The target is the HicB-like antitoxin of toxin-antitoxin system domain-containing protein.

Target sequence: MRFTAVITKEGKWYIAHCVELGVVSQGRTIEEAQANLKEAVELYIESFGREDLPESSCEVILYPFEVAI

Starting antibody Fv, numbered sequentially along each chain: VH: QVQLKESGPGLVAPSQSLSITCTVSGFSLSDYSMNWVRQPPEKGLEWLGMILSSGFTTYNSALKSRLSITKDNSKSQVFLKMNSLQTDDTARYYCAMSSGGGTLDYWGQGTLVTVSA VL: NIMMTQSPSSLAVSAGEKVTMSCKSSQSLGKKDSLSSNLAWYQQKPGQSPKLLIYWASDRYSGVPDRFTGSGSGTDFTLTINSVQTEDLAVYYCHQTLHPYTFGGGTKLEIK

Co-folded model of the target and the binder:
């Protein structure tokens, strides 16, 4: 099953959140934050089961675009 | 350096809405997550929800339908709104800052909200 | 939600004694050899806001005396105070940081 991570920097830490589940994790590097989020999502699913998963027909697309300011 | 101060209504009637403002200094809300925690008198801590630096929010699942957390980065303010208050919502409400490790590093003094007819 | 169970609910000890308190989660807070024991400990003295003591199960926060030691992994976590001081009178809370966040019910420490 595919999930989407959004990663932002907060101070010295990278914060990753799973858009579909609202699970959050952190790391000192982007790679660490991603790995921790994957583990946190796996643990979340193990604990709460598949009932809490979205009834997904929702496609998440992250589309960067620029605007002149 | 880091300071947080909650400001709320004190007394609220049942079925009404609660609005609390957390005013911060010593850091930017565009850089750090903020959390709301409450504590009923003589009882334990209950996490209510958080807003990430990005503006993403997540909430305590039992309270999610009644909660809204927003912020205004330019005013250094975070807002908690809670609907349909009952007497068991009486508590001290805290805002807390996370420096990114998933922990609540800095806490305000809290503001007491009493829900009473 | 992950349930956090703290025991005992309260205890009283003499200054200088060793204190151990337990926090158990309803599910694992991290796999072995991963980054996370997603667990923090807080101290709340009477009339004060909570203060962070321990993060990631075992790392002391800045300024926390070395008599405070966190340990454990998976579902079983322990806070130890090796030689209790009179100023350690407080309620101690564990907090799991694998969302959504939950706190334990607290352990009240009294000094005889």
């Amino acid at each position: 099953m595919r999930f989407t991570a959004v990663i932002t920097k907060e101070g010295k830490w990278y914060i990753a959140h799973c858009v579909e589940l609202g699970v959050v994790s952190q790391g000192r590097t982007i790679e660490e934050a991603q790995a921790n989020l994957k583990e946190a999502v796996e643990l979340y699913i193990e604990s709460f089961g598949r009932e809490d998963l979205p009834e997904s027909s929702c496609e998440v697309i992250l589309y960067p675009f620029e605007v002149a300011i | 350096q880091v300071q947080l101060k909650e400001s709320g209504p004190g007394l609220v009637a049942p079925s009404q809405s609660l609005s609390i403002t957390c005013t911060v200094s010593g850091f930017s809300l565009s850089d750090y997550s903020m959390n709301w925690v409450r504590q009923p008198p003589e009882k334990g801590l209950e996490w209510l929800g958080m807003i990430l630096s990005s503006g993403f929010t997540t909430y305590n699942s039992a309270l999610k339908s009644r909660l809204s957390i927003t912020k205004d980065n330019s005013k250094s303010q975070v807002f908690l709104k809670m609907n349909s208050l009952q007497t068991d919502d009486t508590a001290r409400y805290y805002c807390a800052m996370s420096s990114g490790g998933g922990t609540l590093d800095y806490w305000g003094q809290g503001t007491l909200v009493t829900v009473s007819a | 939600n992950i349930m956090m169970t703290q025991s005992p609910s309260s205890l009283a000890v003499s200054a200088g004694e060793k204190v151990t308190m337990s926090c158990k989660s309803s599910q694992s807070l991290g796999k072995k050899d991963s980054l996370s024991s997603n667990l923090a400990w807080y101290q709340q003295k009477p009339g004060q806001s909570p203060k962070l003591l321990i993060y990631w199960a075992s790392d002391r926060y800045s300024g926390v005396p070395d008599r405070f030691t966190g340990s454990g992994s998976g579902t079983d976590f322990t806070l130890t105070i090796n030689s209790v001081q009179t100023e350690d009178l407080a309620v101690y809370y564990c907090h799991q940081t694998l969302h959504p966040y939950t706190f334990g019910g607290g352990t009240k420490l009294e000094i005889k």

Every structure and every change in binding described here is a computed prediction, not a measurement.

## Trial 1

VH G100, in CDR-H3, lightly brushes target E10, W13, I15 and Q26. Is binding to the target preserved in the VH G100->Y variant?

Prediction: Preserved and improved. The tyrosine only grazes target W13, so the contacts do not explain the gain. This variant becomes the parent, the design on which further edits are made.

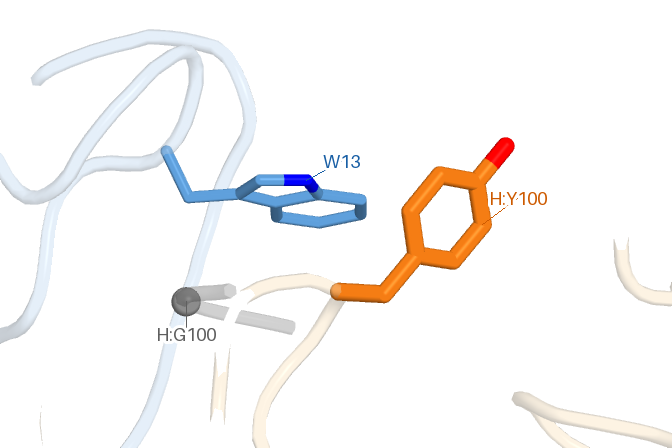
VH G100->Y beside target W13, with the old binder laid onto the new pose, the old side chain gray, the new one orange and the target blue. Only one of the repeated predictions is pictured each time, with dashes for its possible hydrogen bonds; the text counts only contacts that most of the models share.

## Trial 2

VH L52 rests against target I15, H17 and V24, and VH G101 skims W13 and Q26. VL S34 hydrogen-bonds to target E39, and VL S36 grazes N36. Could VH L52->F and G101->R, with VL S34->R and S36->T, give a tighter hold?

Prediction: No, a far looser hold. No reliable pose emerges, so the loss cannot be traced to any one edit. The parent stays.

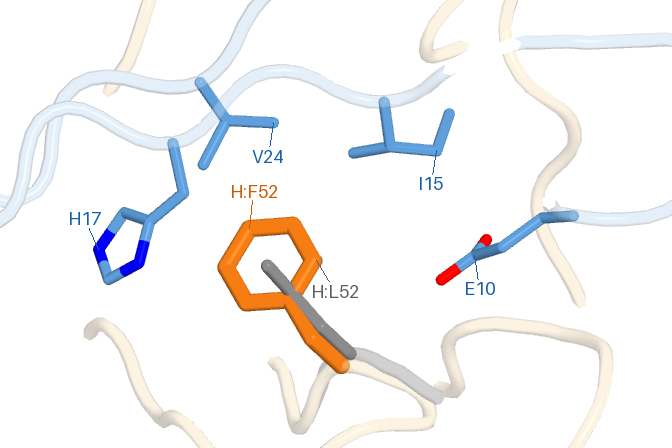
VH L52->F, laid onto the parent's pose, with target E10, I15, H17 and V24.

## Trial 3

VH S33, in CDR-H1, hydrogen-bonds to target E10 through both backbone and side chain. Does VH S33->T outperform the parent at binding?

Prediction: Yes, it outperforms. The bonds survive, VH M50 now meets target V24, and VL L35 leaves target E32. Threonine keeps the hydroxyl, and its extra methyl may steady the loop. The edit is carried forward.

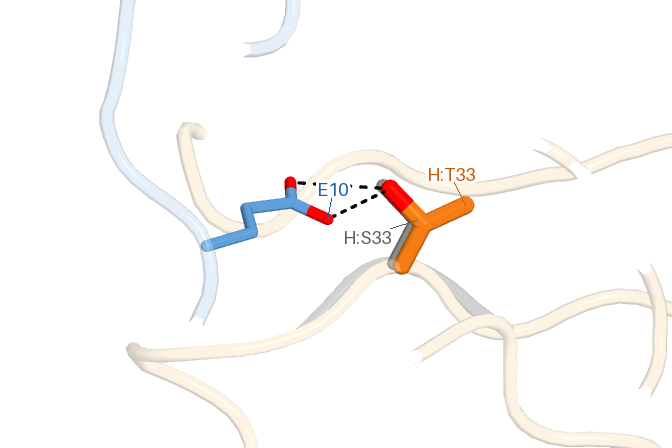
VH S33->T with target E10.

## Trial 4

VL T97, in CDR-L3, just reaches target V24. If we make VL T97->F, do we lose affinity?

Prediction: No, affinity is kept at about the same level. The ring lies against target Q26, which also gains a hydrogen bond from VL N38, while VL S34 loses its bond to target E39. These changes may cancel, and the edit is set aside.

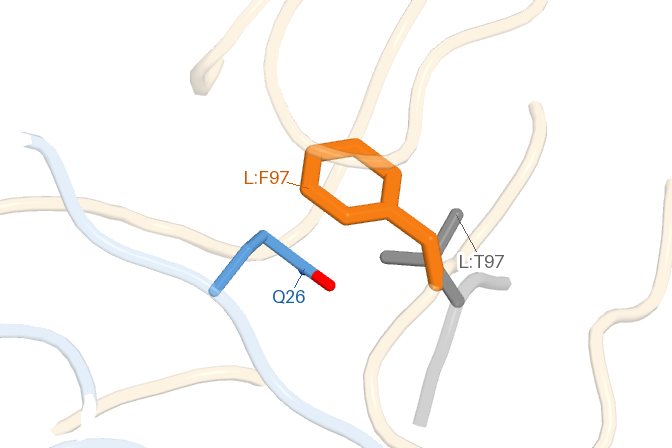
VL T97->F with target Q26.

## Trial 5

In the current parent, VH Y100 sits against target W13. Judge the reversal VH Y100->G: does binding drop?

Prediction: Yes, it drops. Glycine hardly reaches target W13. Together with trial 1, this suggests that tyrosine helps by supplying aromatic surface or by making the loop less flexible. It stays in the parent.

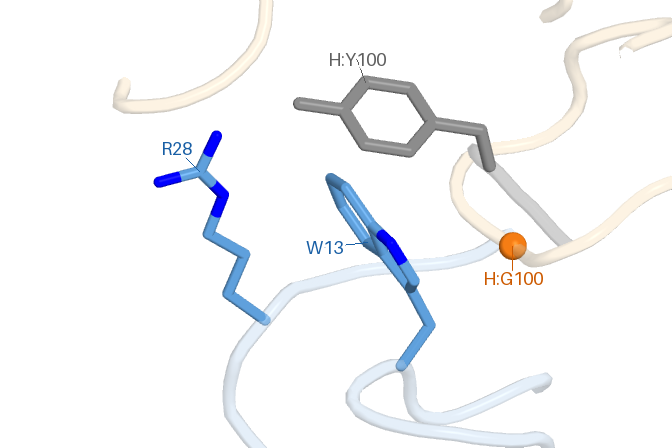
VH Y100->G with target W13 and R28.

## Trial 6

VH G102, in CDR-H3, has only faint contact with target Q26. Is the VH G102->N variant predicted to be the better binder?

Prediction: No, it is comparable. Asparagine nestles against target Q26 and hydrogen-bonds to it. VL S36 gains a bond to target N36, but VL W56 parts from target E32. Polar groups give up water to pair, which may limit the benefit. The parent is unchanged.

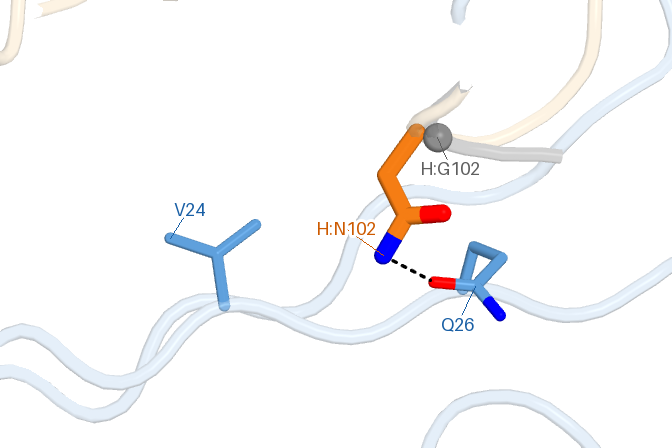
VH G102->N with target V24 and Q26.

## Trial 7

VH L52, in CDR-H2, covers the target strand residues I15, H17 and V24. Is binding preserved with VH L52->R?

Prediction: No, it is greatly reduced. The variant cannot be placed on the target with confidence. A long, charged side chain probably fits poorly on this largely nonpolar patch. Leucine stays.

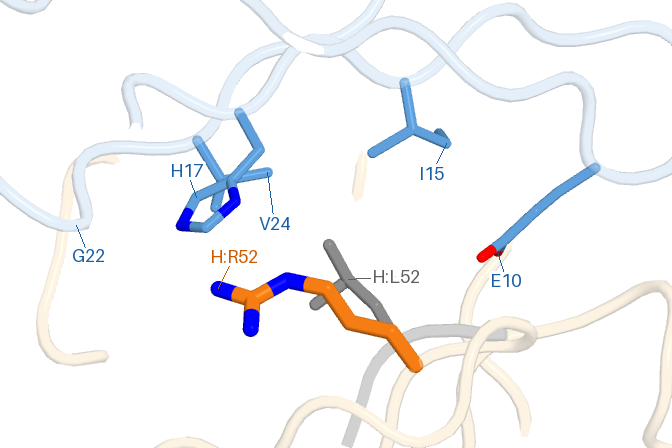
VH L52->R with target E10, I15, H17, G22 and V24.

## Trial 8

VH L52 lies on target I15, H17 and V24. In CDR-H3, VH S98 grazes target E10, while VH S99 brushes target W13 and VH Y100 leans on it. Could VH L52->F, S98->G, S99->T and Y100->G tighten the hold?

Prediction: No, the hold is much looser, and there is no trustworthy pose. Removing the tyrosine is unfavorable alone in trial 5 and likely contributes, but the other edits' shares are unknown. None is kept.

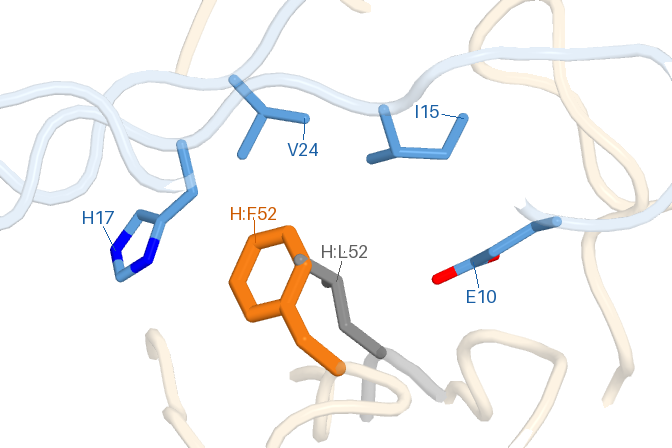
VH L52->F with target E10, I15, H17 and V24.

## Trial 9

VL N38, in CDR-L1, makes no lasting contact with the target. Does VL N38->R outperform the parent at binding?

Prediction: Yes, it outperforms. Arginine forms a salt bridge with target E39 and a hydrogen bond to the backbone of target N36, though VL H99 loses its bond to the backbone of target G22. Length and positive charge probably suit this acidic stretch of helix. The edit joins the parent.

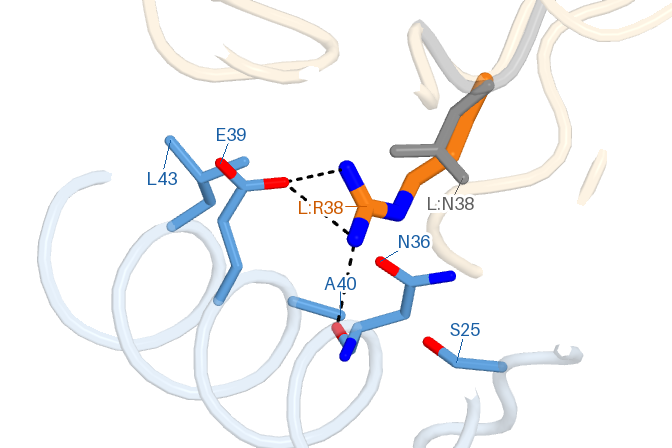
VL N38->R with target S25, N36, E39, A40 and L43.

## Trial 10

VL Q27, in CDR-L1, hydrogen-bonds to S47 on the target helix. If we make VL Q27->F, do we lose affinity?

Prediction: No, affinity is essentially unchanged. The ring rests on target S47, and VH L52 picks up contact with target V24. Packing seems to make up for the missing bond. The parent remains as it is.

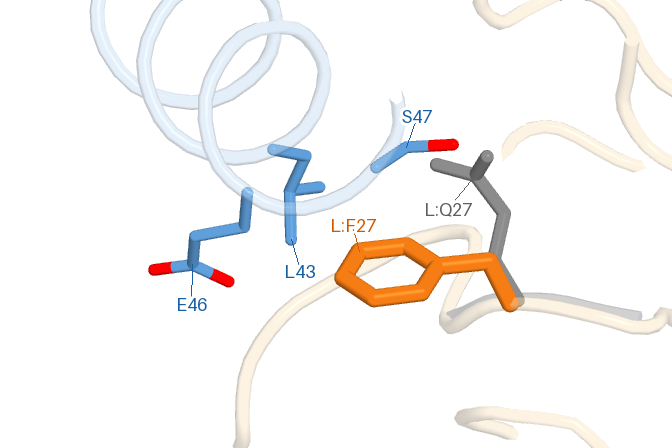
VL Q27->F with target L43, E46 and S47.

## Trial 11

VH D31 skims target K9, E10 and G11, VH Y32 lies against E10 and G11, and VH F56 against H17. VL D59 just reaches target R28. Judge VH D31->I, Y32->F and F56->T with VL D59->G: does binding drop?

Prediction: Yes, it drops sharply. The pose is too uncertain to read. Losing the ring over target H17 may matter, but no trial isolates that edit. All are discarded.

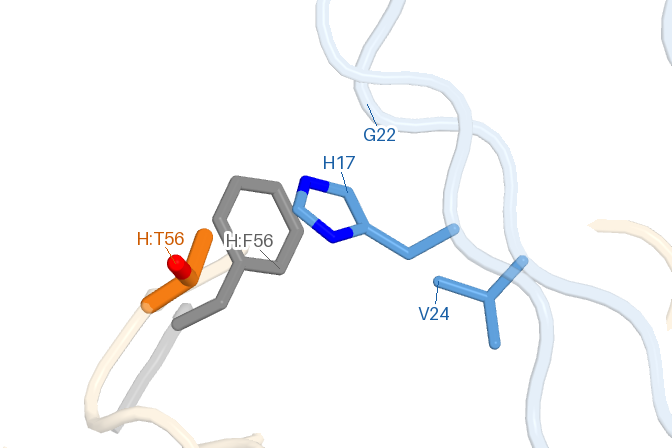
VH F56->T, laid onto the parent's pose, with target H17, G22 and V24.

## Trial 12

VH T33 hydrogen-bonds to target E10, and VH G102 brushes Q26. VL T97 grazes target V24, and VL H99 sits against V23 and Y44. Do VH T33->R and G102->Q, with VL T97->L and H99->K, make a better binder?

Prediction: No, a far worse one. VH R33 forms a salt bridge with target E10 and meets I15, while VH Q102 contacts target V24 and bonds to Q26. VL L97 still only grazes target V24, and VL K99 bonds to target Y44 and the L21 backbone.

However, VH M50, L52 and S53 lose contacts with target V24, H17 and E10, respectively. Disturbing CDR-H2 may outweigh the gains. The parent stays.

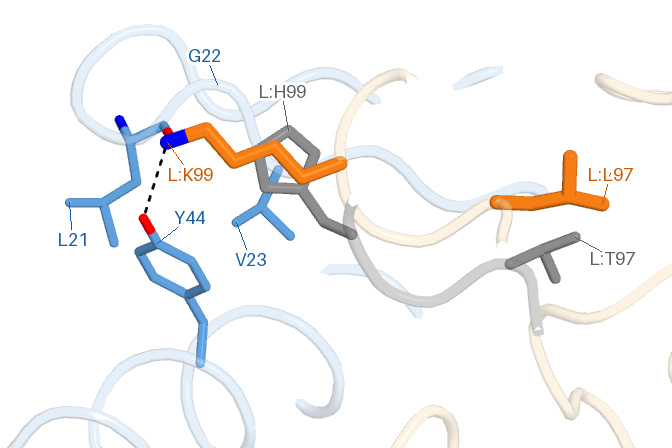
VL H99->K and T97->L with target L21, G22, V23 and Y44.

## Trial 13

VH S54 lightly touches target T8. VL Q27 bonds to target S47, VL H99 rests on V23 and Y44, and VL P100 has no stable contact. Is binding preserved with VH S54->D plus VL Q27->F, H99->F and P100->D?

Prediction: Preserved and improved. VL F27 covers target L43, E46 and S47, and VL F99 covers target Y44, S47 and F48. VH D54 settles against target T8, while VL D100 still has no steady partner.

The rings plausibly suit this greasy end of the helix. Yet VL Q27->F alone is neutral in trial 10, and no single edit can be credited. All four are carried forward.

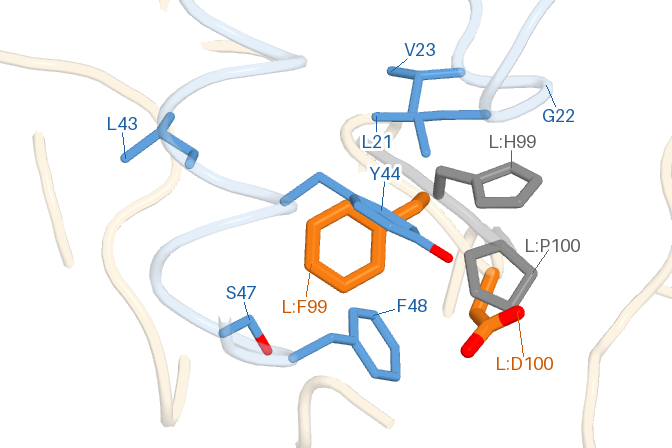
VL H99->F and P100->D with target L21, G22, V23, L43, Y44, S47 and F48.

## Trial 14

VL R38 pairs with target E39 and bonds to the backbone of target N36. Could VL R38->P give a tighter hold?

Prediction: No, a looser hold. Proline makes neither interaction. VH Y100 and VL F27 also lose packing, although VH F56 and T58 gain contact with target V24. As in trial 9, arginine's reach and charge appear useful, and proline may also distort the backbone. Arginine stays.

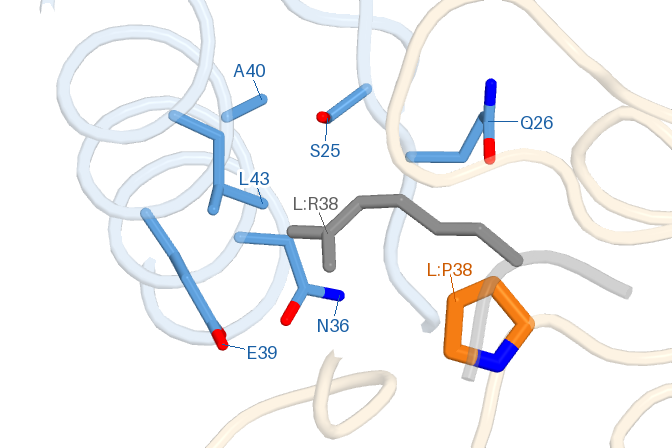
VL R38->P with target S25, Q26, N36, E39, A40 and L43.

## Trial 15

VH F56 lies over target H17 and G22. VL S28 skims target L43, VL L35 meets E32, and VL W56 spans W13, R28 and E32. Does combining VH F56->Y with VL S28->F, L35->N and W56->M outperform the parent?

Prediction: No, they perform alike. VH Y56 stays on target H17 and bonds to the L21 backbone. VL F28 only skims target L43, VL N35 disengages, and VL M56 keeps just target W13, which VH Y100 leaves. New hydrogen bonds, including VH D54 to target H17 and VL Y101 to target Q26, may offset the lost packing. The edits are not adopted.

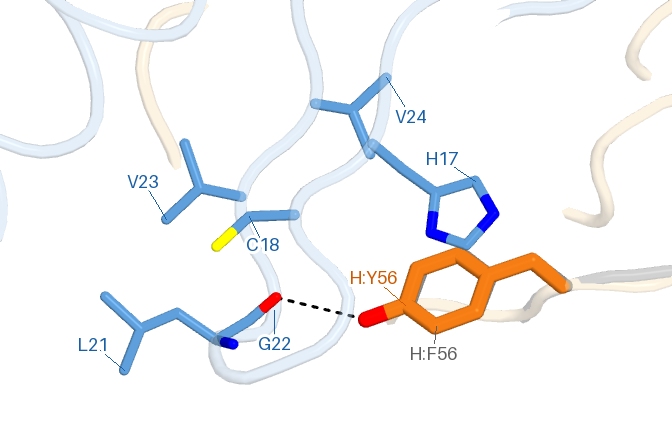
VH F56->Y with target H17, C18, L21, G22, V23 and V24.

## Trial 16

VH L52 covers target I15, H17 and V24. VL G30 brushes target E39 and L43, VL L35 rests on E32, and VL Y101 grazes V24 and Q26. If we make VH L52->F with VL G30->E, L35->E and Y101->F, do we lose affinity?

Prediction: Yes, affinity falls steeply. VH F52 and VL E30 keep the old partners, VL F101 presses on target V24, and VL E35 loses contact. The glutamates may be repelled by target E32 and E39, and the larger VH F52 may displace VH M50, which leaves target V24. Neither cause is isolated, and the parent stays.

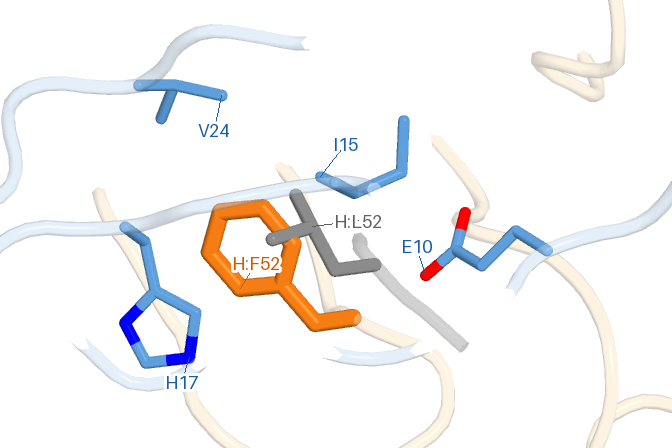
VH L52->F with target E10, I15, H17 and V24.

## Trial 17

VH Y32 lies against target E10 and G11, VH L52 covers I15, H17 and V24, and VH S53 bonds to E10. VL L98 rests on target A40 and L43. Do VH Y32->N, L52->F and S53->G, with VL L98->E, make a better binder?

Prediction: No, a much worse one. VH F52 keeps the same partners, but VH N32 scarcely reaches target E10, and VH G53 holds it only through the backbone. VL E98 lies against target L43 and the like-charged E39. Repulsion and a weakened grip on target E10 are both plausible causes. The edits are dropped.

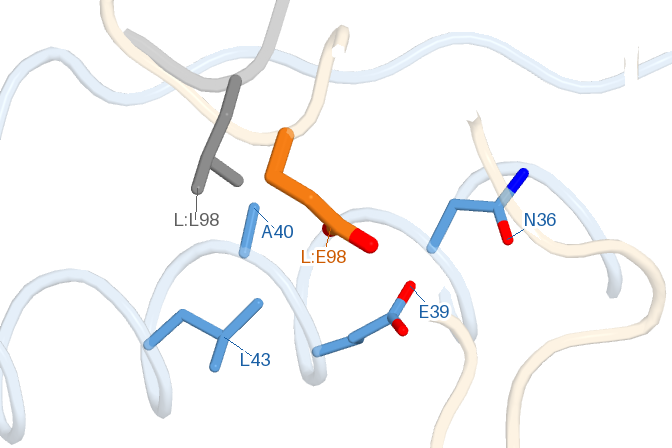
VL L98->E with target N36, E39, A40 and L43.

## The final design

The best design comes from trial 13 and is predicted to bind far better than the start, with a confidently modelled interface. It carries VH S33->T, S54->D and G100->Y, and VL Q27->F, N38->R, H99->F and P100->D.

Final sequence: VH: QVQLKESGPGLVAPSQSLSITCTVSGFSLSDYTMNWVRQPPEKGLEWLGMILSDGFTTYNSALKSRLSITKDNSKSQVFLKMNSLQTDDTARYYCAMSSYGGTLDYWGQGTLVTVSA VL: NIMMTQSPSSLAVSAGEKVTMSCKSSFSLGKKDSLSSRLAWYQQKPGQSPKLLIYWASDRYSGVPDRFTGSGSGTDFTLTINSVQTEDLAVYYCHQTLFDYTFGGGTKLEIK

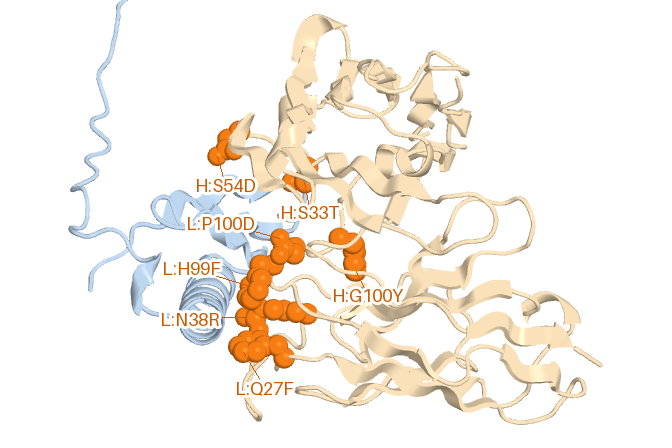
The whole final complex, with the target pale blue, the binder pale orange and side chains that differ from the start as orange spheres.

## What does this target want?

On the target's strands, the predictions favor small hydroxyl side chains, VH T33 and S53, around target E10, and tyrosine over glycine at VH 100 near target W13. They favor leucine at VH 52 on target I15, H17 and V24, flanked by an aromatic ring at VH 56.

Along the helix, they favor a long, positive side chain at VL 38 for target E39. Nonpolar VL L98, F27 and F99 cover the surface from target A40 to F48, though the evidence for their benefit comes from combined edits.

The predictions argue against arginine at VH 52 and proline at VL 38. Phenylalanine at VH 52 and glutamate at VL 30, 35 or 98 are suspect too: every variant containing them is predicted to fare far worse, although none is tested alone. Extra contacts with target Q26 bring no predicted gain, so preserving the established contacts appears to matter more than simply adding new ones.